# Reading a nanobody's interface with LolA

The target is LolA from Ignavibacteriota, a carrier protein that ferries lipoproteins toward the bacterial outer membrane. Its site is a surface of β-strands and loops, where hydrophobic side chains lie alongside polar and charged ones.

Target sequence: MKIFISLLFFLTSTFSFAQTAESVLKSLQNKFDSISDITADIVQNSGGKSVGNGKMFFKKDNNLRIEFGKQTIISDGITTWNFNKKDNKVIISNYDETGSGLLSINYLVYQYPSECDLSLLSEGSNPILVLTPKSKRNNLGEVKLDITKENLIDKVIVSNPATGIMEITFSNYKLNQSLPDSQFIFTVPEGTTVVDLR

Starting nanobody (VHH): QVQLQESGGGLVQAGGSLRLSCAASGSTFSIVGMGWYRQAPGKQRELLASIYSNGTTNYADSVKDRFTISRDNAKNTVYLQINSLKPEDTAVYYCNSYVKGPFGFLLPYWGQGTQVTVSS

In silico complex, binder last:
């Protein structure tokens, strides 16, 4: 009676999950789905020089406050106020996700990527996601997202036809701090020039 | 990029009139508003008039009776009609525009200026 001992070679396949541009975007969106509010520091650079710094505040769903130098942008998802302290002027417009710019989380993370072809410039724990607009009539241009290992945005680089290459770096994230709704209300200061474009 | 070119300046006698023009070119669809400023030697640049995409206009009190801003949307050009000129109106007149940038900020772009000289 011959006992055949079959040596079963267990090939331990290390599952290597191929990182794709679509998987990077999905991970980013999943992270931001879980966040109720955001505070972050911002620095704007142009041509390798810092041109200013400020703070960004976001609260779901469409509440935005940006303080940057002498400018304040506030939106409640219906109306956008753009206040300039130097000129003592506020420009009021209807909320438009495209018109609120790339500092709107809803536009940057959800809407603009849907209008783009996606690619990776860099892979790994800190990927660089490239958003290339499908339409040549798009006036925003190519966007690169430097993404942290926590699936937050470290940097946004835009190649814009009107302004050239501009970038915003984010740091010092504070998440889910129960930001008060009063952060997202603009009260027109006395003596302010009002330009209503609605 | 947005480029602004002023024209229409020059030498004029007191009591005379000029029409300044500012032609915008480049990526002009992002322009929210345009305005006219002036700067006399040794003085700060002063806002004179502005016109916005919805047709709203604003004037400095010092010029509202003599100056009129207007726009030709087809030509992306704004005009400043300057009447009843006085020697103290002598300055370099600048056009500017506010352009909505990709991050939502309003970015000022300036022309090179056009000299207005009013002789007594």
């Amino acid at each position: 009676m011959k006992i055949f001992i079959s040596l079963l070679f267990f090939l331990t396949s290390t599952f290597s999950f191929a990182q794709t541009a679509e998987s990077v975007l999905k991970s980013l969106q999943n992270k931001f789905d879980s966040i109720s509010d955001i505070t972050a520091d911002i620095v704007q650079n142009s041509g390798g020089k810092s041109v200013g710094n400020g703070k960004m505040f976001f609260k779901k769903d469409n509440n935005l406050r940006i303080e940057f130098g002498k400018q304040t942008i506030i939106s409640d998802g219906i109306t956008t106020w753009n206040f300039n302290k130097k000129d003592n002027k506020v420009i009021i417009s209807n909320y438009d996700e495209t018109g609120s710019g790339l500092l709107s989380i809803n536009y940057l993370v959800y809407q603009y990527p849907s209008e783009c072809d996606l690619s990776l410039l860099s892979e790994g724990s800190n990927p660089i996601l490239v958003l290339t607009p499908k339409s040549k009539r798009n006036n925003l241009g190519e966007v690169k997202l430097d993404i942290t290992k926590e699936n937050l945005i470290d940097k946004v680089i835009v190649s814009n036809p009107a302004t050239g290459i501009m970038e915003i770096t984010f740091s010092n994230y504070k998440l889910n701090q129960s930001l008060p709704d009063s952060q997202f209300i603009f009260t027109v200061p006395e003596g302010t020039t009002v330009v209503d474009l609605r | 990029q947005v480029q602004l070119q002023e024209s229409g300046g020059g030498l004029v006698q007191a009591g005379g009139s000029l029409r300044l023009s500012c032609a915008a070119s480049g990526s002009t669809f992002s322009i929210v508003g345009m305005g006219w400023y002036r700067q006399a030697p040794g003085k700060q640049r002063e806002l004179l008039a502005s016109i916005y995409s919805n047709g709203t206009t604003n004037y400095a009190d010092s010029v509202k009776d003599r100056f009129t801003i207007s726009r030709d949307n087809a030509k992306n050009t704004v005009y400043l009609q300057i009447n009843s000129l006085k020697p103290e109106d002598t300055a370099v007149y600048y056009c500017n525009s506010y352009v909505k940038g990709p991050f939502g900020f309003l970015l000022p772009y300036w022309g090179q200026g056009t000299q207005v000289t009013v002789s007594s």

Residues are numbered sequentially along each chain, without an antibody numbering scheme. Every structure here is computed, and every gain, loss or tie is an estimate that has not been measured. Each mutant is built on the best design so far, the current lead, and compared with it. Replacements are always in the nanobody, and target residues are marked as such.

## CDR3 and the edge of CDR2

In CDR3, G101 grazes LolA's T163, L107 rests against the target's T163 and M166, and Y109 hydrogen-bonds to the backbone of target A162. What happens with G101->V, L107->T and Y109->S together?

Prediction: the mutant comes out behind. V101 settles against target T163 and M166, but T107 and S109 find no stable partners. Nearby, the nanobody's K100 and P102 lose hydrogen bonds to the target backbone, and its F103 leaves target L102. The loop probably sits differently, though no single replacement can be blamed.

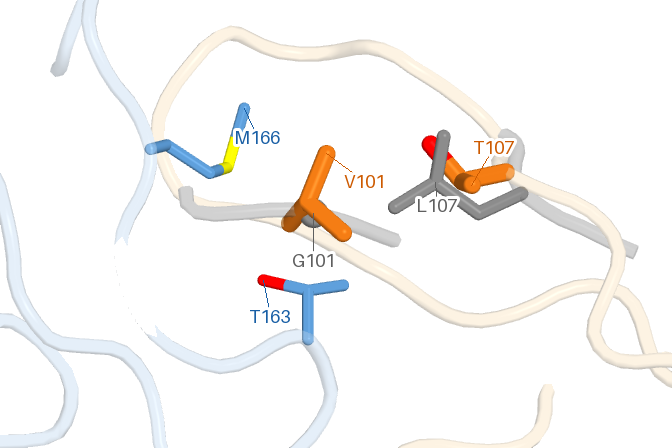
G101->V and L107->T beside target T163 and M166, with old side chains gray, new ones orange and target residues blue. Here and below, any dashes link polar atoms that lie close in one sampled model; some don't hold up in repeat predictions, and the text doesn't count them.

N58, in CDR2, only brushes LolA's T193 and V195. Does N58->L make a difference?

Prediction: it comes out ahead and becomes the current lead. L58 touches the same residues just as lightly, so the contacts do not explain the gain.

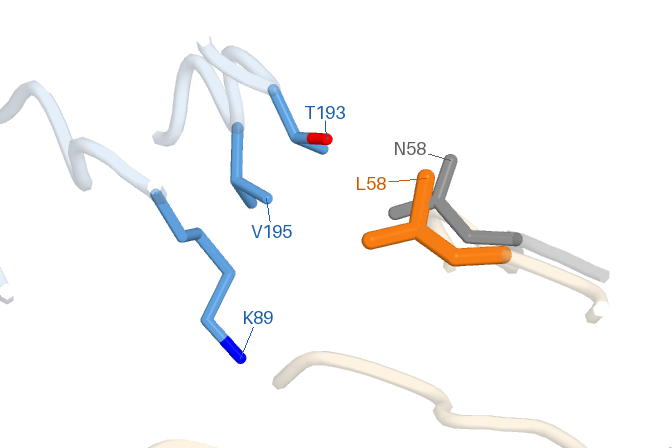
N58->L with target K89, T193 and V195.

F105, in CDR3, lies against LolA's I66, F68, Q71, I73 and L103. How does F105->Q fare on this largely hydrophobic patch?

Prediction: the two designs finish about level, and the lead keeps F105. Q105 gives up that packing but hydrogen-bonds to target Q44, while the nanobody's V2 gains a backbone bond to target A162. The polar gains may offset the lost ring.

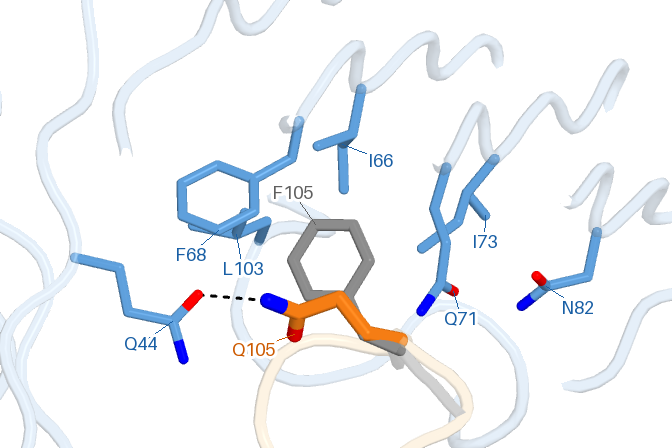
F105->Q among target Q44, I66, F68, Q71, I73 and L103.

Next door, L106 bonds through its backbone to LolA's Q71 and leans on the target's N82. What does L106->S do?

Prediction: serine comes out behind. The backbone bond survives and the nanobody's F105 picks up target Q44, but the packing on target N82 disappears. Serine is probably too small to fill this space.

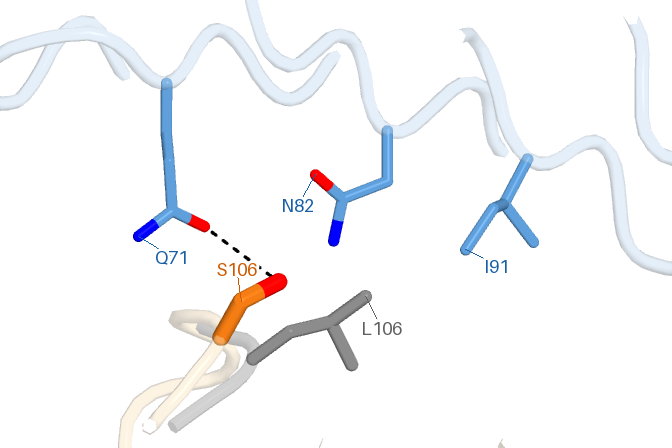
L106->S with target Q71, N82 and I91.

## CDR1 and the tip of CDR3

F29, in CDR1, rests its ring on LolA's N139. How does the design respond to F29->S?

Prediction: it is roughly a tie, so F29 stays. S29 hardly reaches target N139, which suggests that the ring contributes little against this polar loop residue.

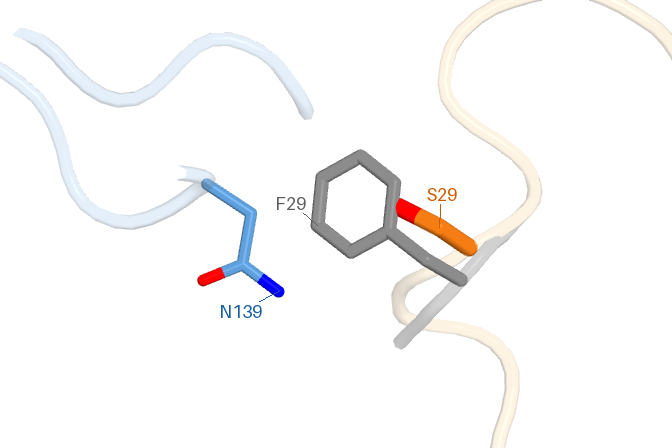
F29->S beside target N139.

The nanobody's P102 makes a backbone-to-backbone hydrogen bond with LolA's L102 and nestles against the target's V158, N160 and M166. Where does P102->G land?

Prediction: behind the current lead. G102 loses the bond and only skims the surface. The nanobody's G104 also loses its bond to target N82, although its Y37 gains one to target D87. Proline restricts the backbone while glycine frees it, so the loop plausibly loses both shape and packing.

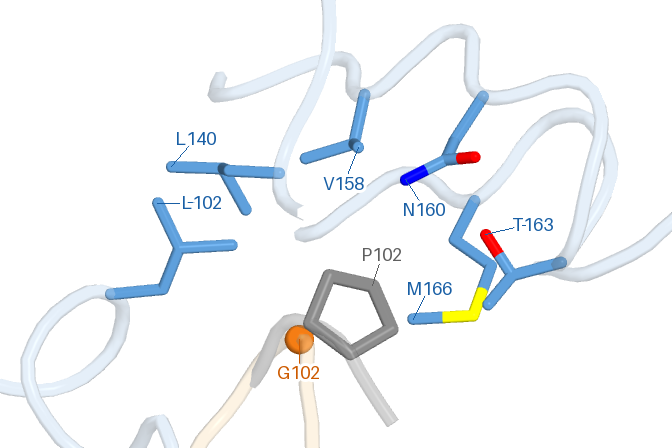
P102->G with target L102, V158, N160 and M166.

F29 touches LolA's N139, L58 lies lightly by the target's T193 and V195, and F103 sits among the target's L102, L103, V156, V158, M166 and I168. What follows from F29->M, L58->F and F103->Y?

Prediction: this mutant comes out far behind. M29 has no lasting contact, and F58 meets target T193. Y103 keeps only target L103, M166 and I168, and the nanobody's P102 loses its backbone bond. A hydroxyl is costly to bury among hydrophobic side chains, which makes tyrosine the likeliest cause, but it is not tested alone.

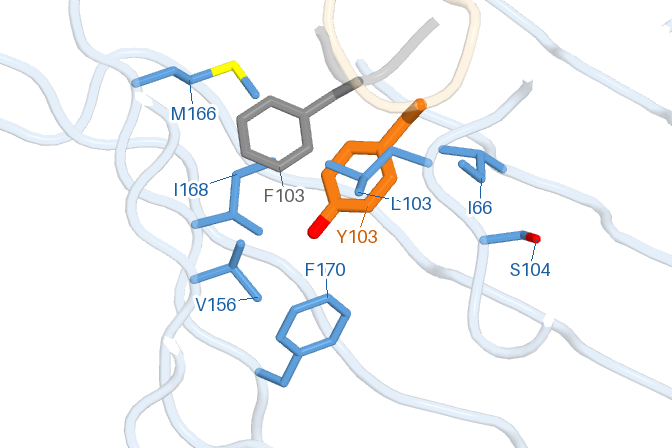
F103->Y among target I66, L103, V156, M166 and I168.

N54, in CDR2, hydrogen-bonds to the backbone of LolA's D196 and touches target L197. L58 skims target T193 and V195, and the backbone of G104 bonds to target N82. What about N54->I, L58->I and G104->V?

Prediction: the combination comes out behind by a wide margin. I54 keeps target L197 but loses the hydrogen bond, while I58 presses on target T193 and V195. V104 exchanges its bond for contact with target I66, I73 and S100. The added packing seems a poor trade for the lost bonds, and valine may strain the loop, though these effects cannot be separated.

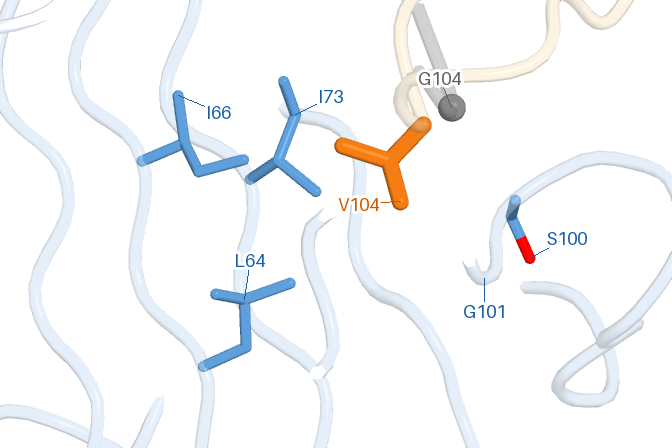
G104->V near target L64, I66, I73 and S100.

S27, in CDR1, sits against LolA's A162. Does S27->N change the standing?

Prediction: the result is about even, and S27 remains. N27 touches target P161 and A162 and hydrogen-bonds to the backbone of the former, while the nanobody's P102 gains contact with target T163. A bond at the rim may do little more than replace one to water.

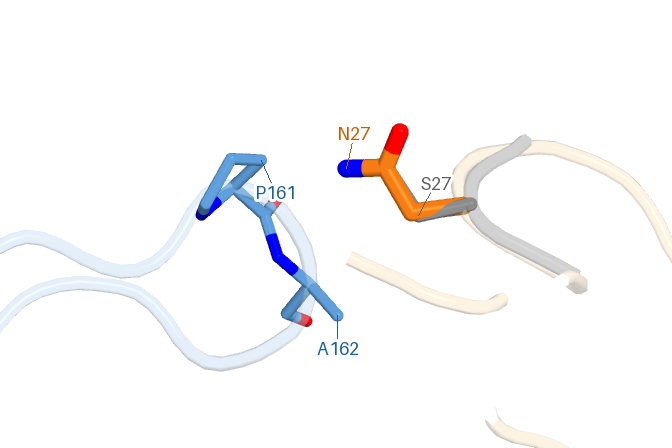
S27->N beside target P161 and A162.

## The flank of CDR3 and the face of CDR2

L106 still holds its backbone bond to LolA's Q71 and its contact with target N82. How does the isomeric replacement L106->I compare?

Prediction: isoleucine comes out ahead and joins L58 in the current lead. I106 keeps both interactions and also meets target I91. At the nanobody's N-terminus, Q1 touches target T163 and V2 forms a backbone bond with target A162. Branching closer to the backbone may seat the loop better, though leucine also reaches target I91 in some models.

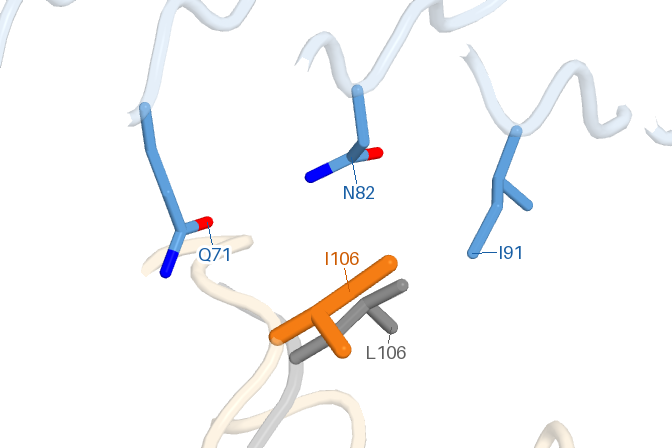
L106->I with target Q71, N82 and I91.

Y52, in CDR2, hydrogen-bonds to LolA's K89 and lies on the target's I91 and V195. Y52->F removes just the hydroxyl, so what should we expect?

Prediction: the mutant comes out behind. F52 rests against target K89 and V195 but cannot form the hydrogen bond, so the hydroxyl appears to matter.

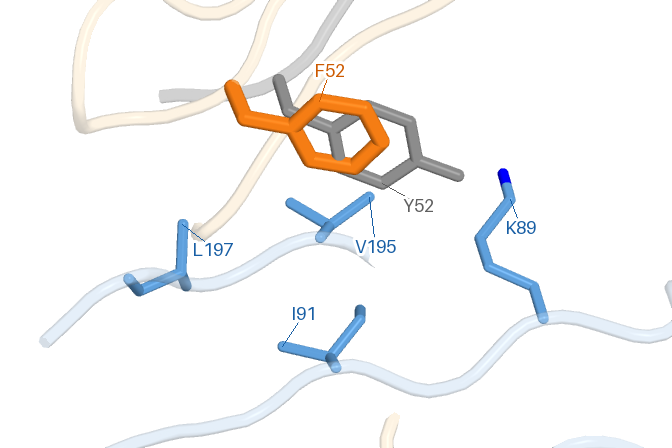
Y52->F with target K89, I91, V195 and L197.

The neighboring S53 makes only glancing contact with LolA's L197. What comes of S53->R?

Prediction: little changes, and the lead keeps serine. R53 is equally loose against target L197 and finds no charged partner, so it probably points into solvent.

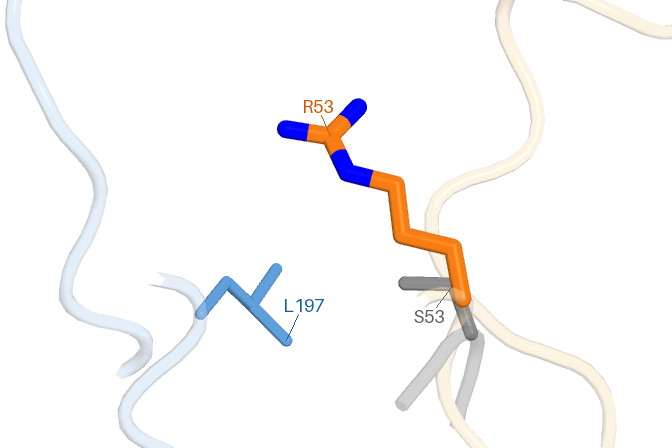
S53->R beside target L197.

## Contacts across the three loops

F29 lies on LolA's N139, Y98 in CDR3 just grazes target K89, and F105 covers target I66, F68, I73 and L103. How do F29->S, Y98->E and F105->Q perform together?

Prediction: they come out ahead, and all three enter the current lead. S29 hydrogen-bonds to target N139, and E98 forms a salt bridge with target K89. Q105 bonds to target Q44 while resting on target F68 and Q71. F29->S and F105->Q are each neutral on an earlier lead, so the salt bridge is an attractive explanation. Without a mutant carrying Y98->E alone, however, the credit belongs to the group.

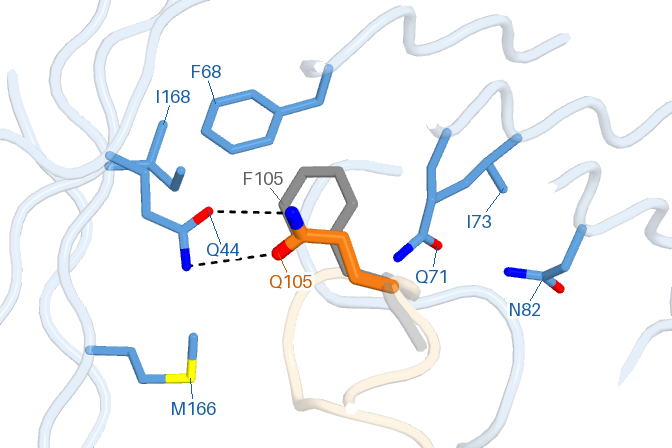
F105->Q with target Q44, F68, Q71 and I73.

In this lead, Y52 still bonds to LolA's K89 and covers target V195. What is the effect of Y52->A?

Prediction: alanine comes out behind. A52 loses the bond and scarcely reaches target V195 or L197, and the nanobody's Q105 slips off target Q71. Even with E98 available to pair with the lysine, tyrosine seems to have a job.

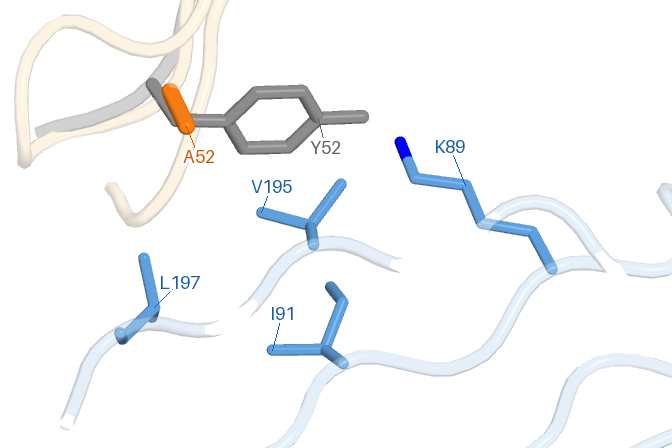
Y52->A with target K89, I91, V195 and L197.

Y52->I puts a branched hydrophobic side chain in place of the ring that meets LolA's K89 and V195. How does it rank?

Prediction: far behind the current lead. I52 contacts target V195 and L197 but has no bond to the lysine, and the nanobody's N54 loses its hold on target L197. The missing bond is common to phenylalanine, alanine and isoleucine. The extra cost here may come from crowding N54.

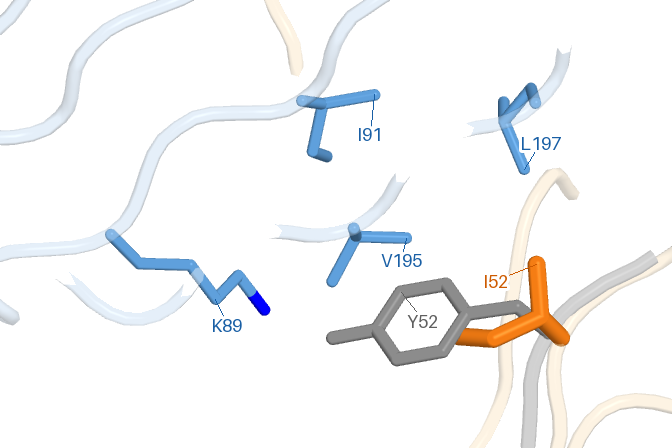
Y52->I with target K89, I91, V195 and L197.

## CDR3 and its neighbors

The nanobody's P102 now touches LolA's V158, N160, T163 and M166, and keeps its backbone bond to target L102. Where does P102->T leave the design?

Prediction: it comes out behind. T102 lies against target L102, V158 and M166 but lacks the backbone bond. The nanobody's Q1 and V2 also lose their bonds to the target backbone from P161 to T163. As with glycine, the result suggests that proline's fixed geometry helps position the loop.

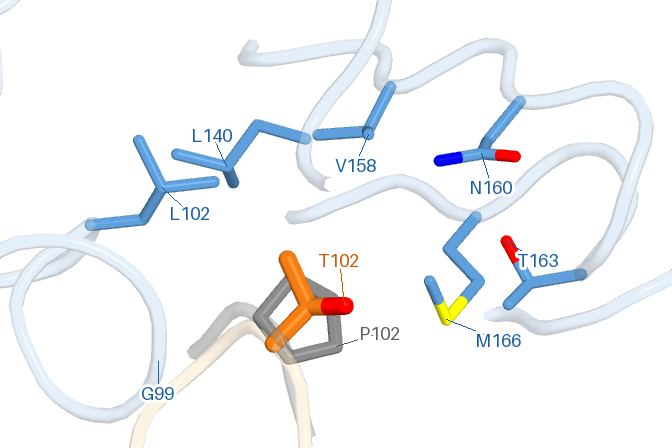
P102->T with target L102, V158, N160, T163 and M166.

Besides P102 and those same partners, CDR3 has G104 bonding to LolA's N82, and I106 bonding to target Q71 and touching target N82 and I91. What do P102->E, G104->S and I106->N produce?

Prediction: a mutant that comes out a long way behind. E102 shifts its backbone bond to target L103 and touches target M166. S104 keeps its bond and meets target L102, while N106 keeps its bond but loses its packing. The nanobody's Q1, V2 and S27 lose their bonds to target P161 and A162. Charge in hydrophobic surroundings, a missing proline and poorer filling at position 106 could all contribute.

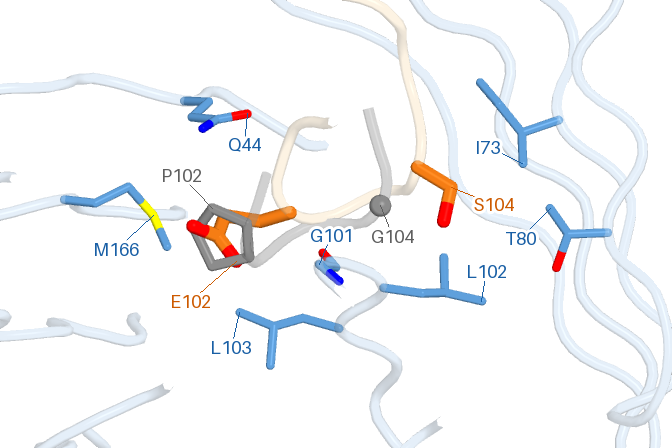
P102->E and G104->S near target I73, G101, L102, L103 and M166.

S29 bonds to LolA's N139, Q105 bonds to target Q44 beside target F68 and Q71, and I106 rests on target N82 and I91. What is the verdict on S29->F, Q105->D and I106->L?

Prediction: the mutant comes out behind, leaving the lead unchanged. F29 spreads over target N139, L140, N160 and T163, and L106 keeps isoleucine's contacts. D105 loses the bond to target Q44 and merely brushes its surroundings, while the nanobody's E98 sits near the like-charged target D87. Aspartate may be too short for this spot, but the reversions share the suspicion, especially as isoleucine beats leucine when tested alone.

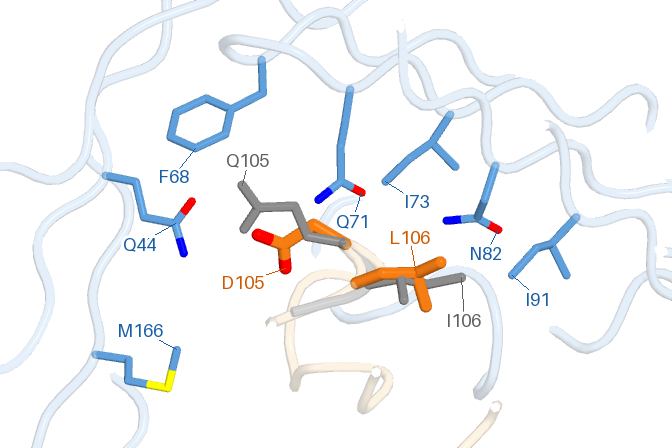
Q105->D and I106->L with target Q44, F68, Q71, N82 and I91.

## What LolA asks of a binder

The best design carries F29->S, N58->L, Y98->E, F105->Q and L106->I. It comes out far ahead of the start in the prediction, with a confidently modelled interface.

Final nanobody: QVQLQESGGGLVQAGGSLRLSCAASGSTSSIVGMGWYRQAPGKQRELLASIYSNGTTLYADSVKDRFTISRDNAKNTVYLQINSLKPEDTAVYYCNSEVKGPFGQILPYWGQGTQVTVSS

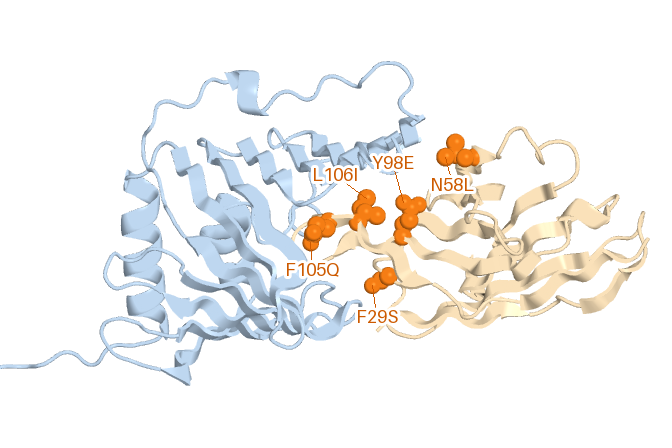
The final complex, with LolA pale blue, the nanobody pale orange and side chains that differ from the start as orange spheres.

The predictions favor a CDR3 that holds its shape against LolA's hydrophobic surface. The nanobody's P102 supplies a backbone bond and packing, and its F103 sits among target L102, L103, V156, V158, M166 and I168. G104 bonds to target N82, and isoleucine is the preferred side chain at position 106. The case for F103 and G104 rests on their contacts and on combined mutants.

Around that core, the models favor well-placed polar groups on the nanobody: Y52 and E98 toward target K89, N54 toward the backbone of target D196, and Q105 toward target Q44, although phenylalanine does about as well at 105 in isolation. Leucine beats asparagine at position 58 for reasons that remain unclear, while positions 27, 29 and 53 tolerate the single replacements tried.

The predictions argue against giving up Y52 or P102, or putting a small polar residue at position 106. More tentatively, they discourage a hydroxyl on the ring at 103, bulk at 104, aspartate at 105, and trimming L107 and Y109.